Substitutions in a nanobody designed against Campylobacter Cas2

The target was the CRISPR-associated endonuclease Cas2 from an unclassified Campylobacter.

Target sequence: MSARDFIICYDIADKKRLAKVARYLEKIALRVQCSVFLWINPSGFEFEVIVGALRNLIDEYSDDLRIYRVKDAGVRMGAGLDLREPLVL

Starting nanobody, numbered sequentially along the chain: QVQLQESGGGLVQAGSSLRLACAATGSSSPISVMGWYRQAPGKQRGMVAIIATGGSTKYADSVKGRFTISRDNAKNTVYLQMNSLKPEDTATYYCHALDIDSSGPPVPTTQYWGQGTQVTVSS

Structure prediction before any mutation:
């Protein structure tokens, strides 16, 4: 299972659009804070569909919506290490 | 800094219940997202359930209706109530904590993992 998780942050100028964006994101992701959601491991198809939907919900001139990838912990390779174990940095 | 300590795993019969707990130490404030991932031999680690400080939750489809995640923000502790356990739930369960600093761009994150606790469900 790929560990491609994302953080969605936004600042939406209009209250009605804000409510629509929030309701949409609550269906697909975990609300972390007021305008911050954690999006767990979407498929490539899901990513494209959801990004397209978000574009249609926001106003490109007034709104700011950003999607950040949660950074991987990395892969440690060496004798005797099991890559299935978590990496503690 | 942050250290995660899991407890509550064990060997049980199918249909039984278990309750996992994970306490986070080394943080003075609630961690943004805490939860549980699991990994069976030969499989990749997968999300089981996660919960944010405000109480929002998300579950893997395979555990919906059977598992319940909760947290105590004052103790920085997350719990997983696992009911109606199946042999397919057999795995090492890892506590995960994700701290998200959303005060402005960039949005830095820090991840922490526990050492894991074994859950074995016999038929």
């Amino acid at each position: 299972m790929s560990a491609r998780d994302f953080i969605i942050c936004y600042d939406i100028a209009d209250k009605k659009r804000l409510a629509k964006v929030a309701r949409y994101l609550e269906k697909i992701a975990l609300r972390v804070q007021c305008s911050v959601f954690l999006w767990i491991n979407p498929s490539g198809f899901e990513f494209e569909v959801i990004v397209g939907a978000l574009r249609n919900l926001i106003d490109e001139y007034s709104d700011d919506l950003r999607i950040y990838r949660v950074k991987d912990a990395g892969v440690r390779m060496g004798a005797g290490l099991d890559l299935r174990e978590p990496l503690v940095l | 800094q942050v250290q995660l300590q899991e407890s509550g795993g064990g060997l049980v019969q199918a249909g039984s219940s278990l309750r996992l707990a994970c306490a986070a130490t080394g943080s003075s404030s609630p961690i943004s997202v805490m939860g549980w991932y699991r990994q069976a031999p030969g499989k990749q680690r997968g999300m089981v359930a996660i919960i944010a400080t405000g109480g929002s939750t998300k579950y893997a489809d395979s555990v919906k209706g059977r598992f319940t995640i909760s947290r105590d923000n004052a103790k920085n502790t997350v719990y997983l109530q696992m009911n109606s356990l199946k042999p397919e739930d057999t795995a090492t369960y890892y506590c995960h904590a994700l701290d998200i600093d959303s005060s402005g761009p960039p949005v830095p994150t820090t991840q922490y993992w526990g050492q894991g606790t074994q859950v074995t469900v016999s038929s």

All structures and binding effects described here were predicted by computation, and none was measured.

The first mutant combined V to W at position 33 in CDR1 with A to Y at position 52 in CDR2. The binder's V33 had nestled against target L30, V32 and L38, while its A52 had grazed target L30, R31 and V32. Computed binding went down sharply from that of the starting design, and the mutant could not be placed reliably on the target. Two large rings probably overfilled the space, though their effects could not be separated.

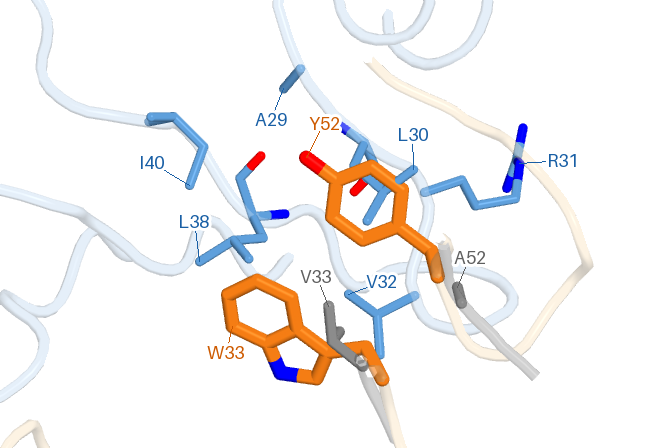
V to W at position 33 and A to Y at position 52, overlaid on the earlier pose, with old side chains in gray, new ones in orange and target residues, including L30, V32 and L38, in blue. The close-ups each come from a single predicted structure, whose polar contacts are dashed; the discussion ignores those that don't recur across predictions.

In CDR3 of the starting design, P to W at position 105 replaced a proline that had only brushed target R66 and Y68. This mutant was expected to be a much weaker binder. No dependable binding arrangement emerged, perhaps because the indole was too bulky or because the loop needed proline's rigidity.

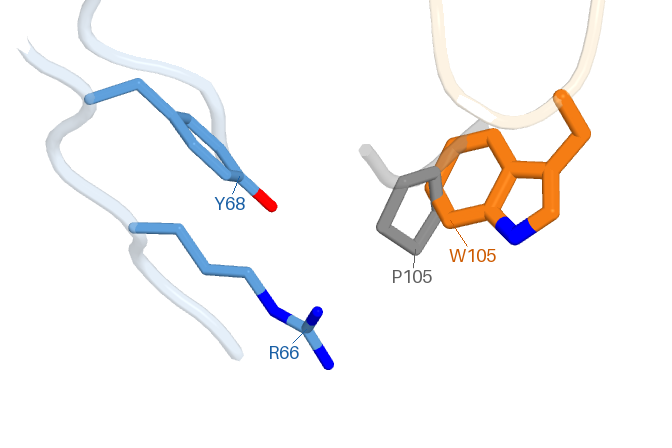
P to W at position 105, overlaid on the earlier pose beside target R66 and Y68.

P to E at position 105 instead put a negative charge in place of the proline next to target R66. It too was predicted to diminish binding greatly, and it left the nanobody's placement uncertain. With two such different replacements faring alike, the likelier explanation was that proline held CDR3 in a useful shape.

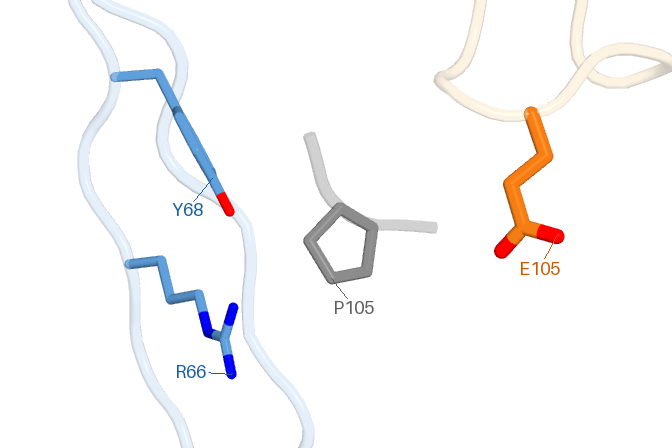
P to E at position 105, overlaid on the earlier pose beside target R66 and Y68.

L to H at position 98 changed a CDR3 residue that had rested against target L38. The modelled interface deteriorated badly, leaving no trustworthy contacts to inspect. Burying a polar side chain costs it its interactions with water, so histidine was probably a poor partner for the target's leucine.

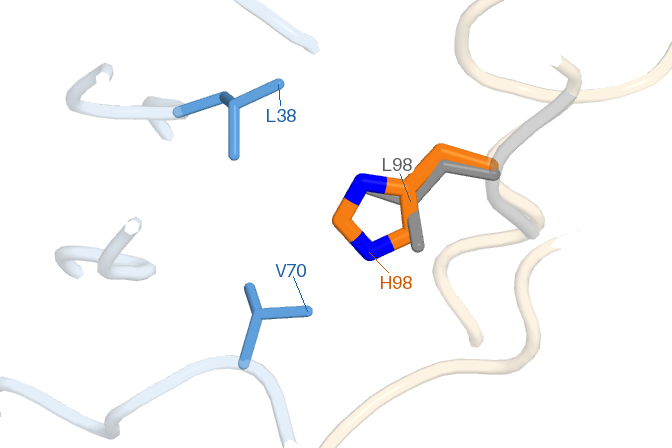
L to H at position 98, superimposed on the earlier pose with target L38 and V70.

In CDR2, S to Q at position 56 lengthened a side chain that had lightly touched target L30 and R31. Computed binding went up, and this mutant became the best design so far. The glutamine made the same glancing contacts as the serine, so they did not explain the gain.

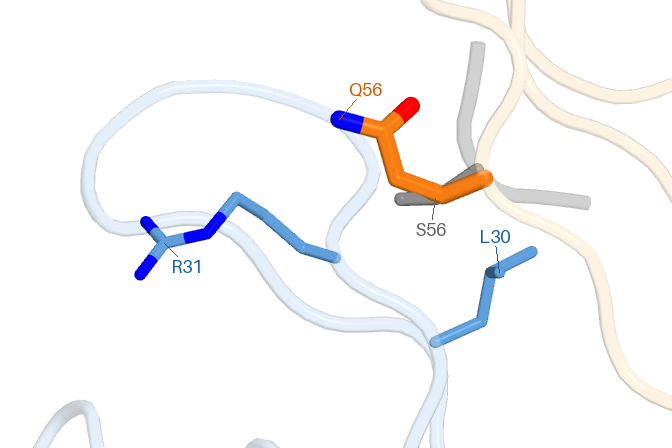
S to Q at position 56, with target L30 and R31.

With Q56 carried forward, T to W at position 53 enlarged a CDR2 residue that had skimmed target V32. The mutant was expected to be a weaker binder and was set aside. The tryptophan found no lasting partner, although binder Y37 gained a hydrogen bond to target D5 and binder L98 reached target V70. The ring may have added bulk without burying useful surface, but the contacts gave no clear cause.

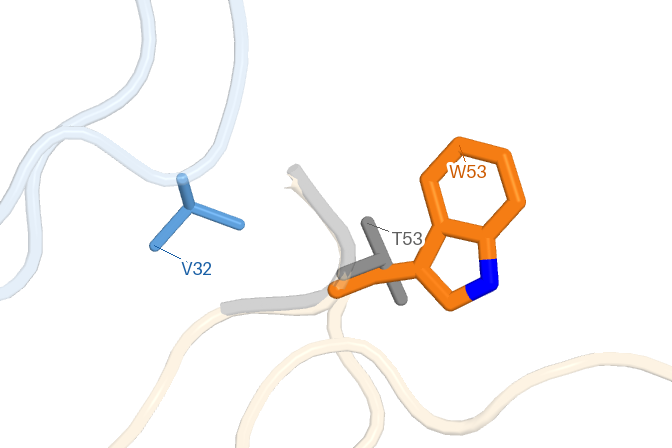
T to W at position 53, with target V32.

The next mutant paired S to Y at position 102 with P to R at position 106, both in CDR3. The serine had hydrogen-bonded to target Q33 and leaned on target V36, while the proline had just reached target Y68. Computed binding fell steeply, and no convincing complex formed in the model. Tyrosine carries its hydroxyl much farther out than serine and may not have fitted beside target Q33, though the arginine could also have been responsible.

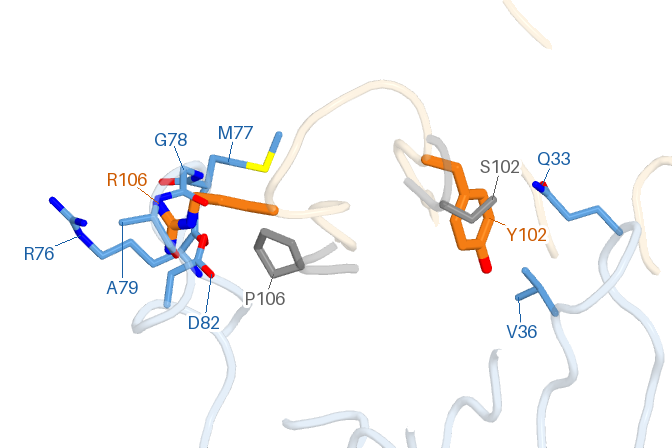
S to Y at position 102 and P to R at position 106, overlaid on the earlier pose with target residues including Q33, V36, R76 and D82.

The same two residues, beside target Q33, V36 and Y68, were then changed differently: S to T at position 102 and P to Y at position 106. The modelled interface improved, and both substitutions joined Q56 in the best design so far. Binder T102 kept the serine's hydrogen bond and its contact with target V36 while adding packing against target Q33, and binder Y106 lay against target P86. Threonine adds a methyl group while keeping the hydroxyl near the backbone, and aromatic rings pack well on proline, so either substitution could have helped.

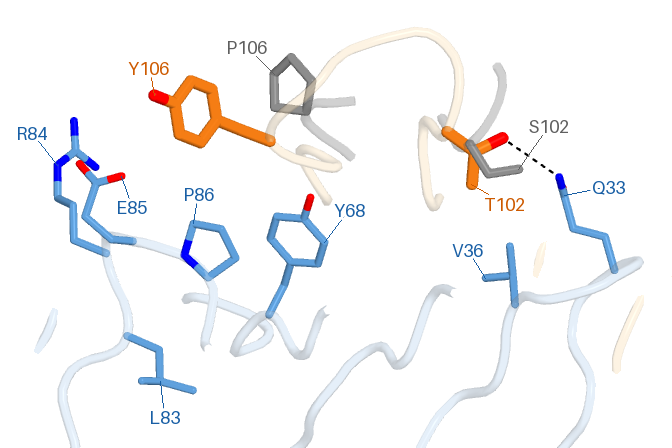
S to T at position 102 and P to Y at position 106, with target residues including Q33, V36, Y68 and P86.

V to A at position 33 trimmed the CDR1 side chain that had sat among target L30, V32 and L38. This was predicted to diminish binding severely. The alanine kept only a faint contact with target V32. New contacts elsewhere, from binder Y37, A52 and V107 to target D5, V32 and C9 respectively, did not compensate. Valine's branched side chain apparently filled a hydrophobic patch that a lone methyl group could not.

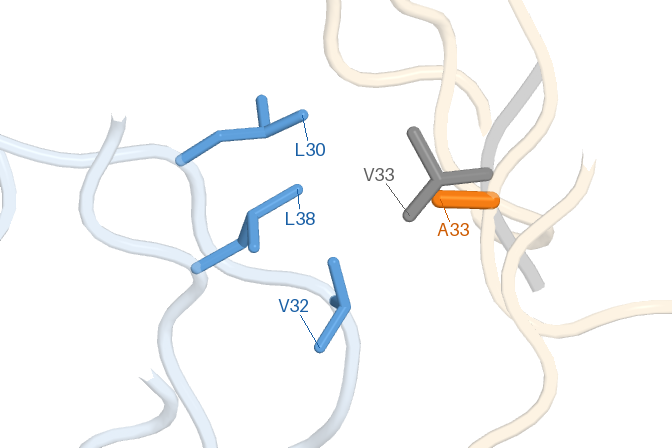
V to A at position 33, with target L30, V32 and L38.

Another CDR3 mutant combined I to W at position 100 with T to S at position 102. The isoleucine had packed against target I7 and V32, and the threonine had engaged target Q33 and V36. Computed binding went far down, with no reliable placement on the target. Because serine at position 102 had been compatible with earlier designs, suspicion fell mainly on the size of the tryptophan, although it was not tested alone.

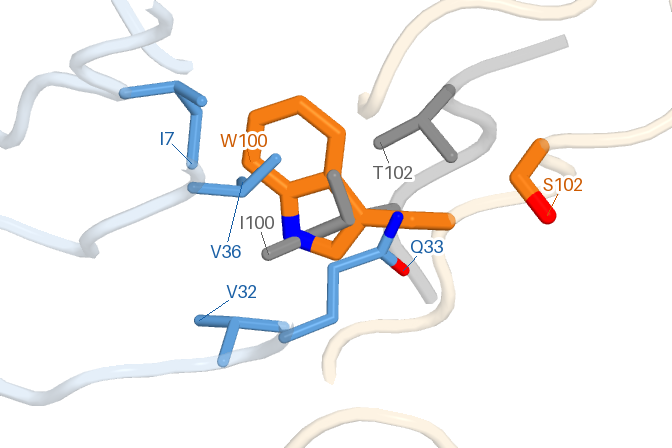
I to W at position 100 and T to S at position 102, superimposed on the earlier pose with target I7, V32, Q33 and V36.

Farther along CDR3, V to Y at position 107 replaced a residue lodged against target I7 and Y68. The result was expected to be a far weaker binder, and its position on the target was unresolved. A site suited to compact valine probably had no room for a long aromatic side chain.

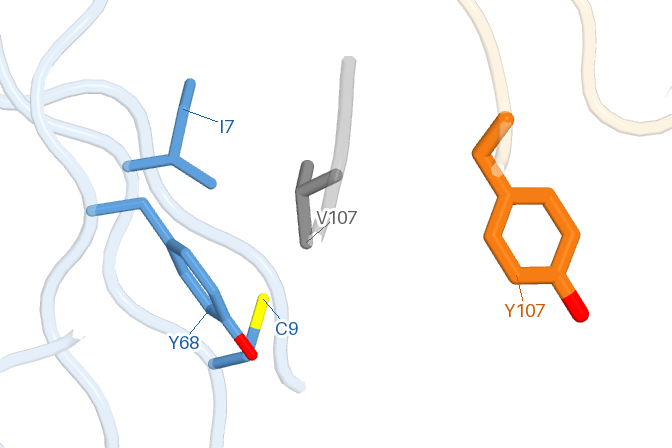
V to Y at position 107, overlaid on the earlier pose with target I7, C9 and Y68.

K to G at position 58 in CDR2 came together with L to P at position 98 in CDR3. The lysine had grazed target I28 and L30, and the leucine had pressed against target L38. The modelled interface deteriorated greatly. The nanobody bound in a different arrangement, with its P98 against target E48 and its G58 just touching target F45. Glycine loosens a backbone and proline removes a backbone hydrogen-bond donor, so either might have distorted the binding surface.

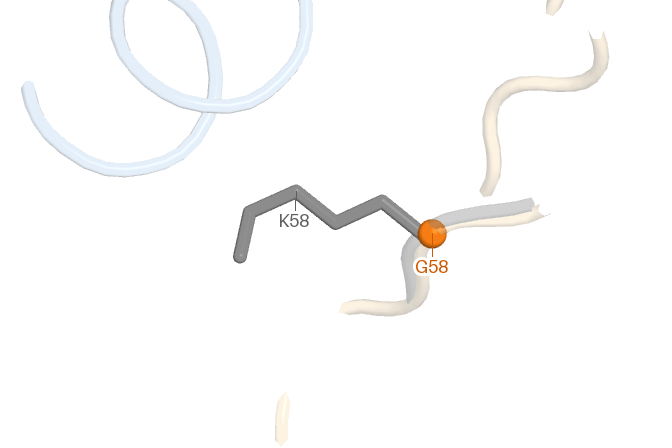
K to G at position 58, with the earlier binder overlaid on the new pose and no target residue near enough to draw.

P to D at position 108 altered a CDR3 residue that had made no persistent contact with the target. It was predicted to boost binding, and D108 was carried forward with Q56, T102 and Y106. The aspartate had no steady partner either. Binder Q111 switched its hydrogen bond from target D72 to the backbone of target K71, while binder T102 lost its packing against target Q33 and V36. A subtle loop adjustment or attraction to nearby target R84 was conceivable, but the contacts did not settle the reason.

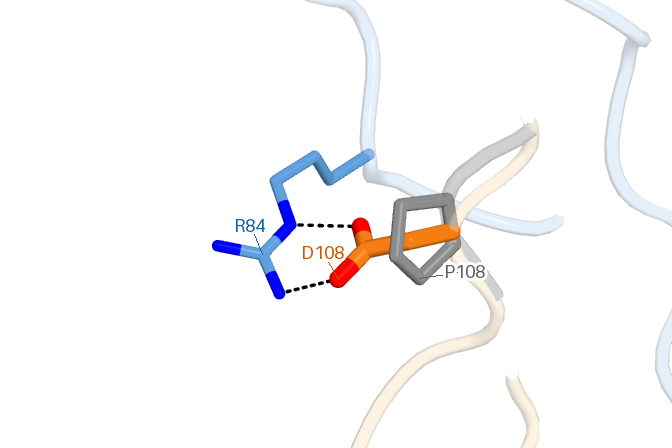
P to D at position 108, with target R84.

Back in CDR2, A to L at position 52 enlarged the alanine bordering target L30, R31 and V32. Computed binding dropped far below that of the best design so far. The leucine did pack against target V32, and binder Y37, Q56 and K58 gained contacts. However, binder V33 lost its hold on target L30, as did binder V107 on target I7. The extra bulk seemed to pry more valuable contacts apart, in keeping with the earlier mutant that carried tyrosine here.

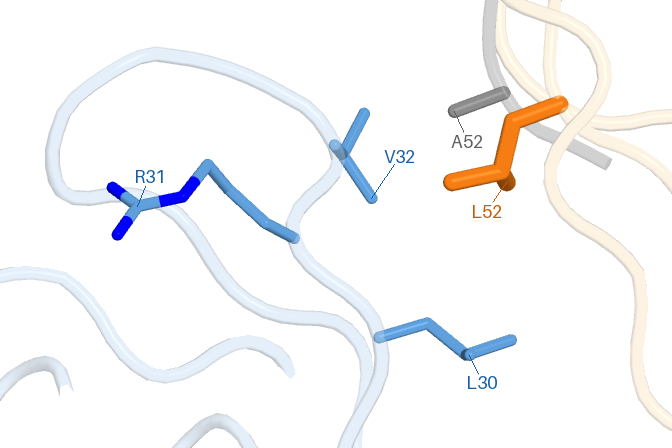
A to L at position 52, with target L30, R31 and V32.

Y to V at position 106 removed the CDR3 ring that by then lay against both target Y68 and P86. Computed binding was essentially unchanged, and the tyrosine stayed. The valine still packed against target Y68 but no longer against P86, suggesting that neither the ring nor that proline contact was essential.

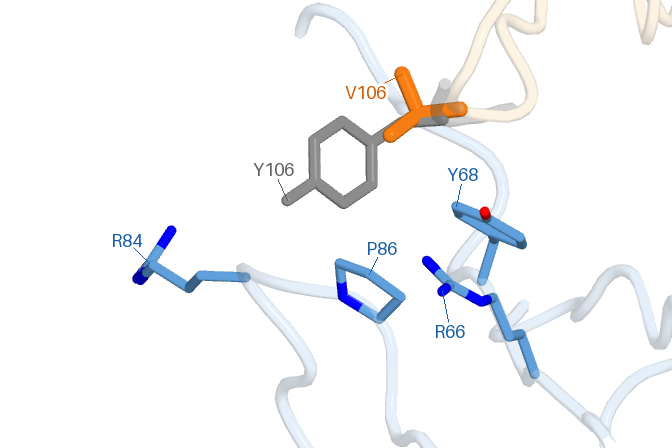
Y to V at position 106, with target R66, Y68, R84 and P86.

In CDR1, S to H at position 32 replaced a serine in marginal contact with target V32. The modelled interface deteriorated, and the substitution was not kept. The histidine packed against target V32 and Q33 and hydrogen-bonded to the latter, while binder K58 reached target A29. Meanwhile binder T102 lost its own hydrogen bond to target Q33, and binder L98 lost its packing against target V70. The histidine appeared to have taken over an existing partner on poorer terms.

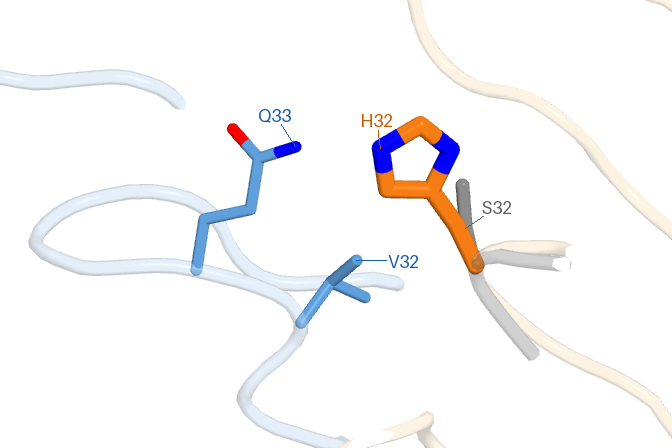
S to H at position 32, with target V32 and Q33.

T to E at position 109 changed a CDR3 residue that had rested on target V70 and hydrogen-bonded to the backbone of target K71. It was predicted to diminish binding drastically, and no credible bound arrangement was found. Glutamate is longer, charged and lacks threonine's hydroxyl, so it probably could not reproduce that close fit.

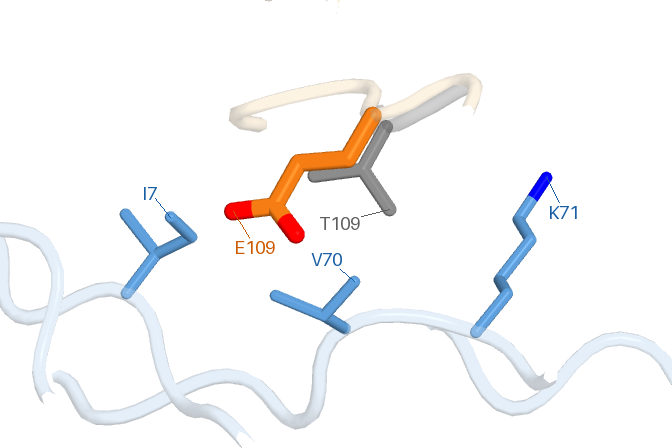
T to E at position 109, superimposed on the earlier pose with target I7, V70 and K71.

The best design overall carried S to Q at position 56, S to T at position 102, P to Y at position 106 and P to D at position 108. It was expected to be a much stronger binder than the starting nanobody, although its interface was modelled with only moderate confidence.

Final sequence: QVQLQESGGGLVQAGSSLRLACAATGSSSPISVMGWYRQAPGKQRGMVAIIATGGQTKYADSVKGRFTISRDNAKNTVYLQMNSLKPEDTATYYCHALDIDTSGPYVDTTQYWGQGTQVTVSS

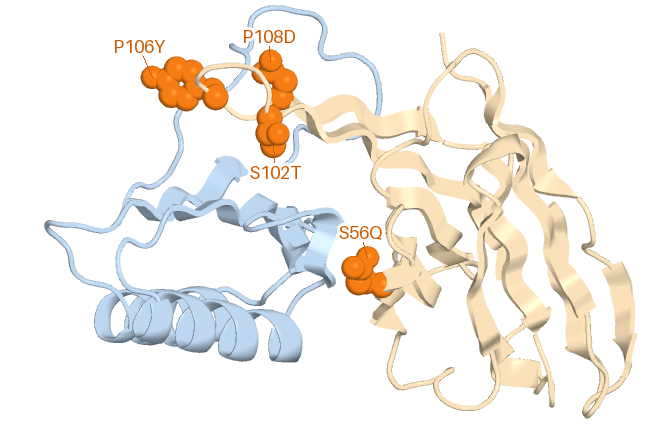
The whole final complex, with the target in pale blue, the binder in pale orange and the side chains that differ from the start as orange spheres.

The predictions favored a binder that covered the target's hydrophobic strand residues with medium-sized aliphatic side chains. Binder V33 met target L30, V32 and L38, binder L98 met target L38 and V70, binder I100 met target I7 and V32, and binder V107 met target I7 and Y68. Binder M47 and I50, which were never varied, extended this cover to target I40, and binder K58 lay against target L30. Neutral polar side chains supplied the hydrogen bonds, from binder T102 to target Q33 and from binder T109 and Q111 to the backbone of target K71.

The predicted gains came around that core, from glutamine at binder position 56, aspartate at 108, and threonine at 102 together with tyrosine at 106, where valine served about as well. The predictions disfavored shrinking binder V33, enlarging positions 32, 52, 53 or 107, putting histidine at 98 or glutamate at 109, and replacing the proline at 105. Large aromatics at 33, 100 and 102 also looked unfavorable, though they were tried only in double mutants. Above all, the predictions favored preserving the existing packing and hydrogen bonds over adding contacts that displaced them.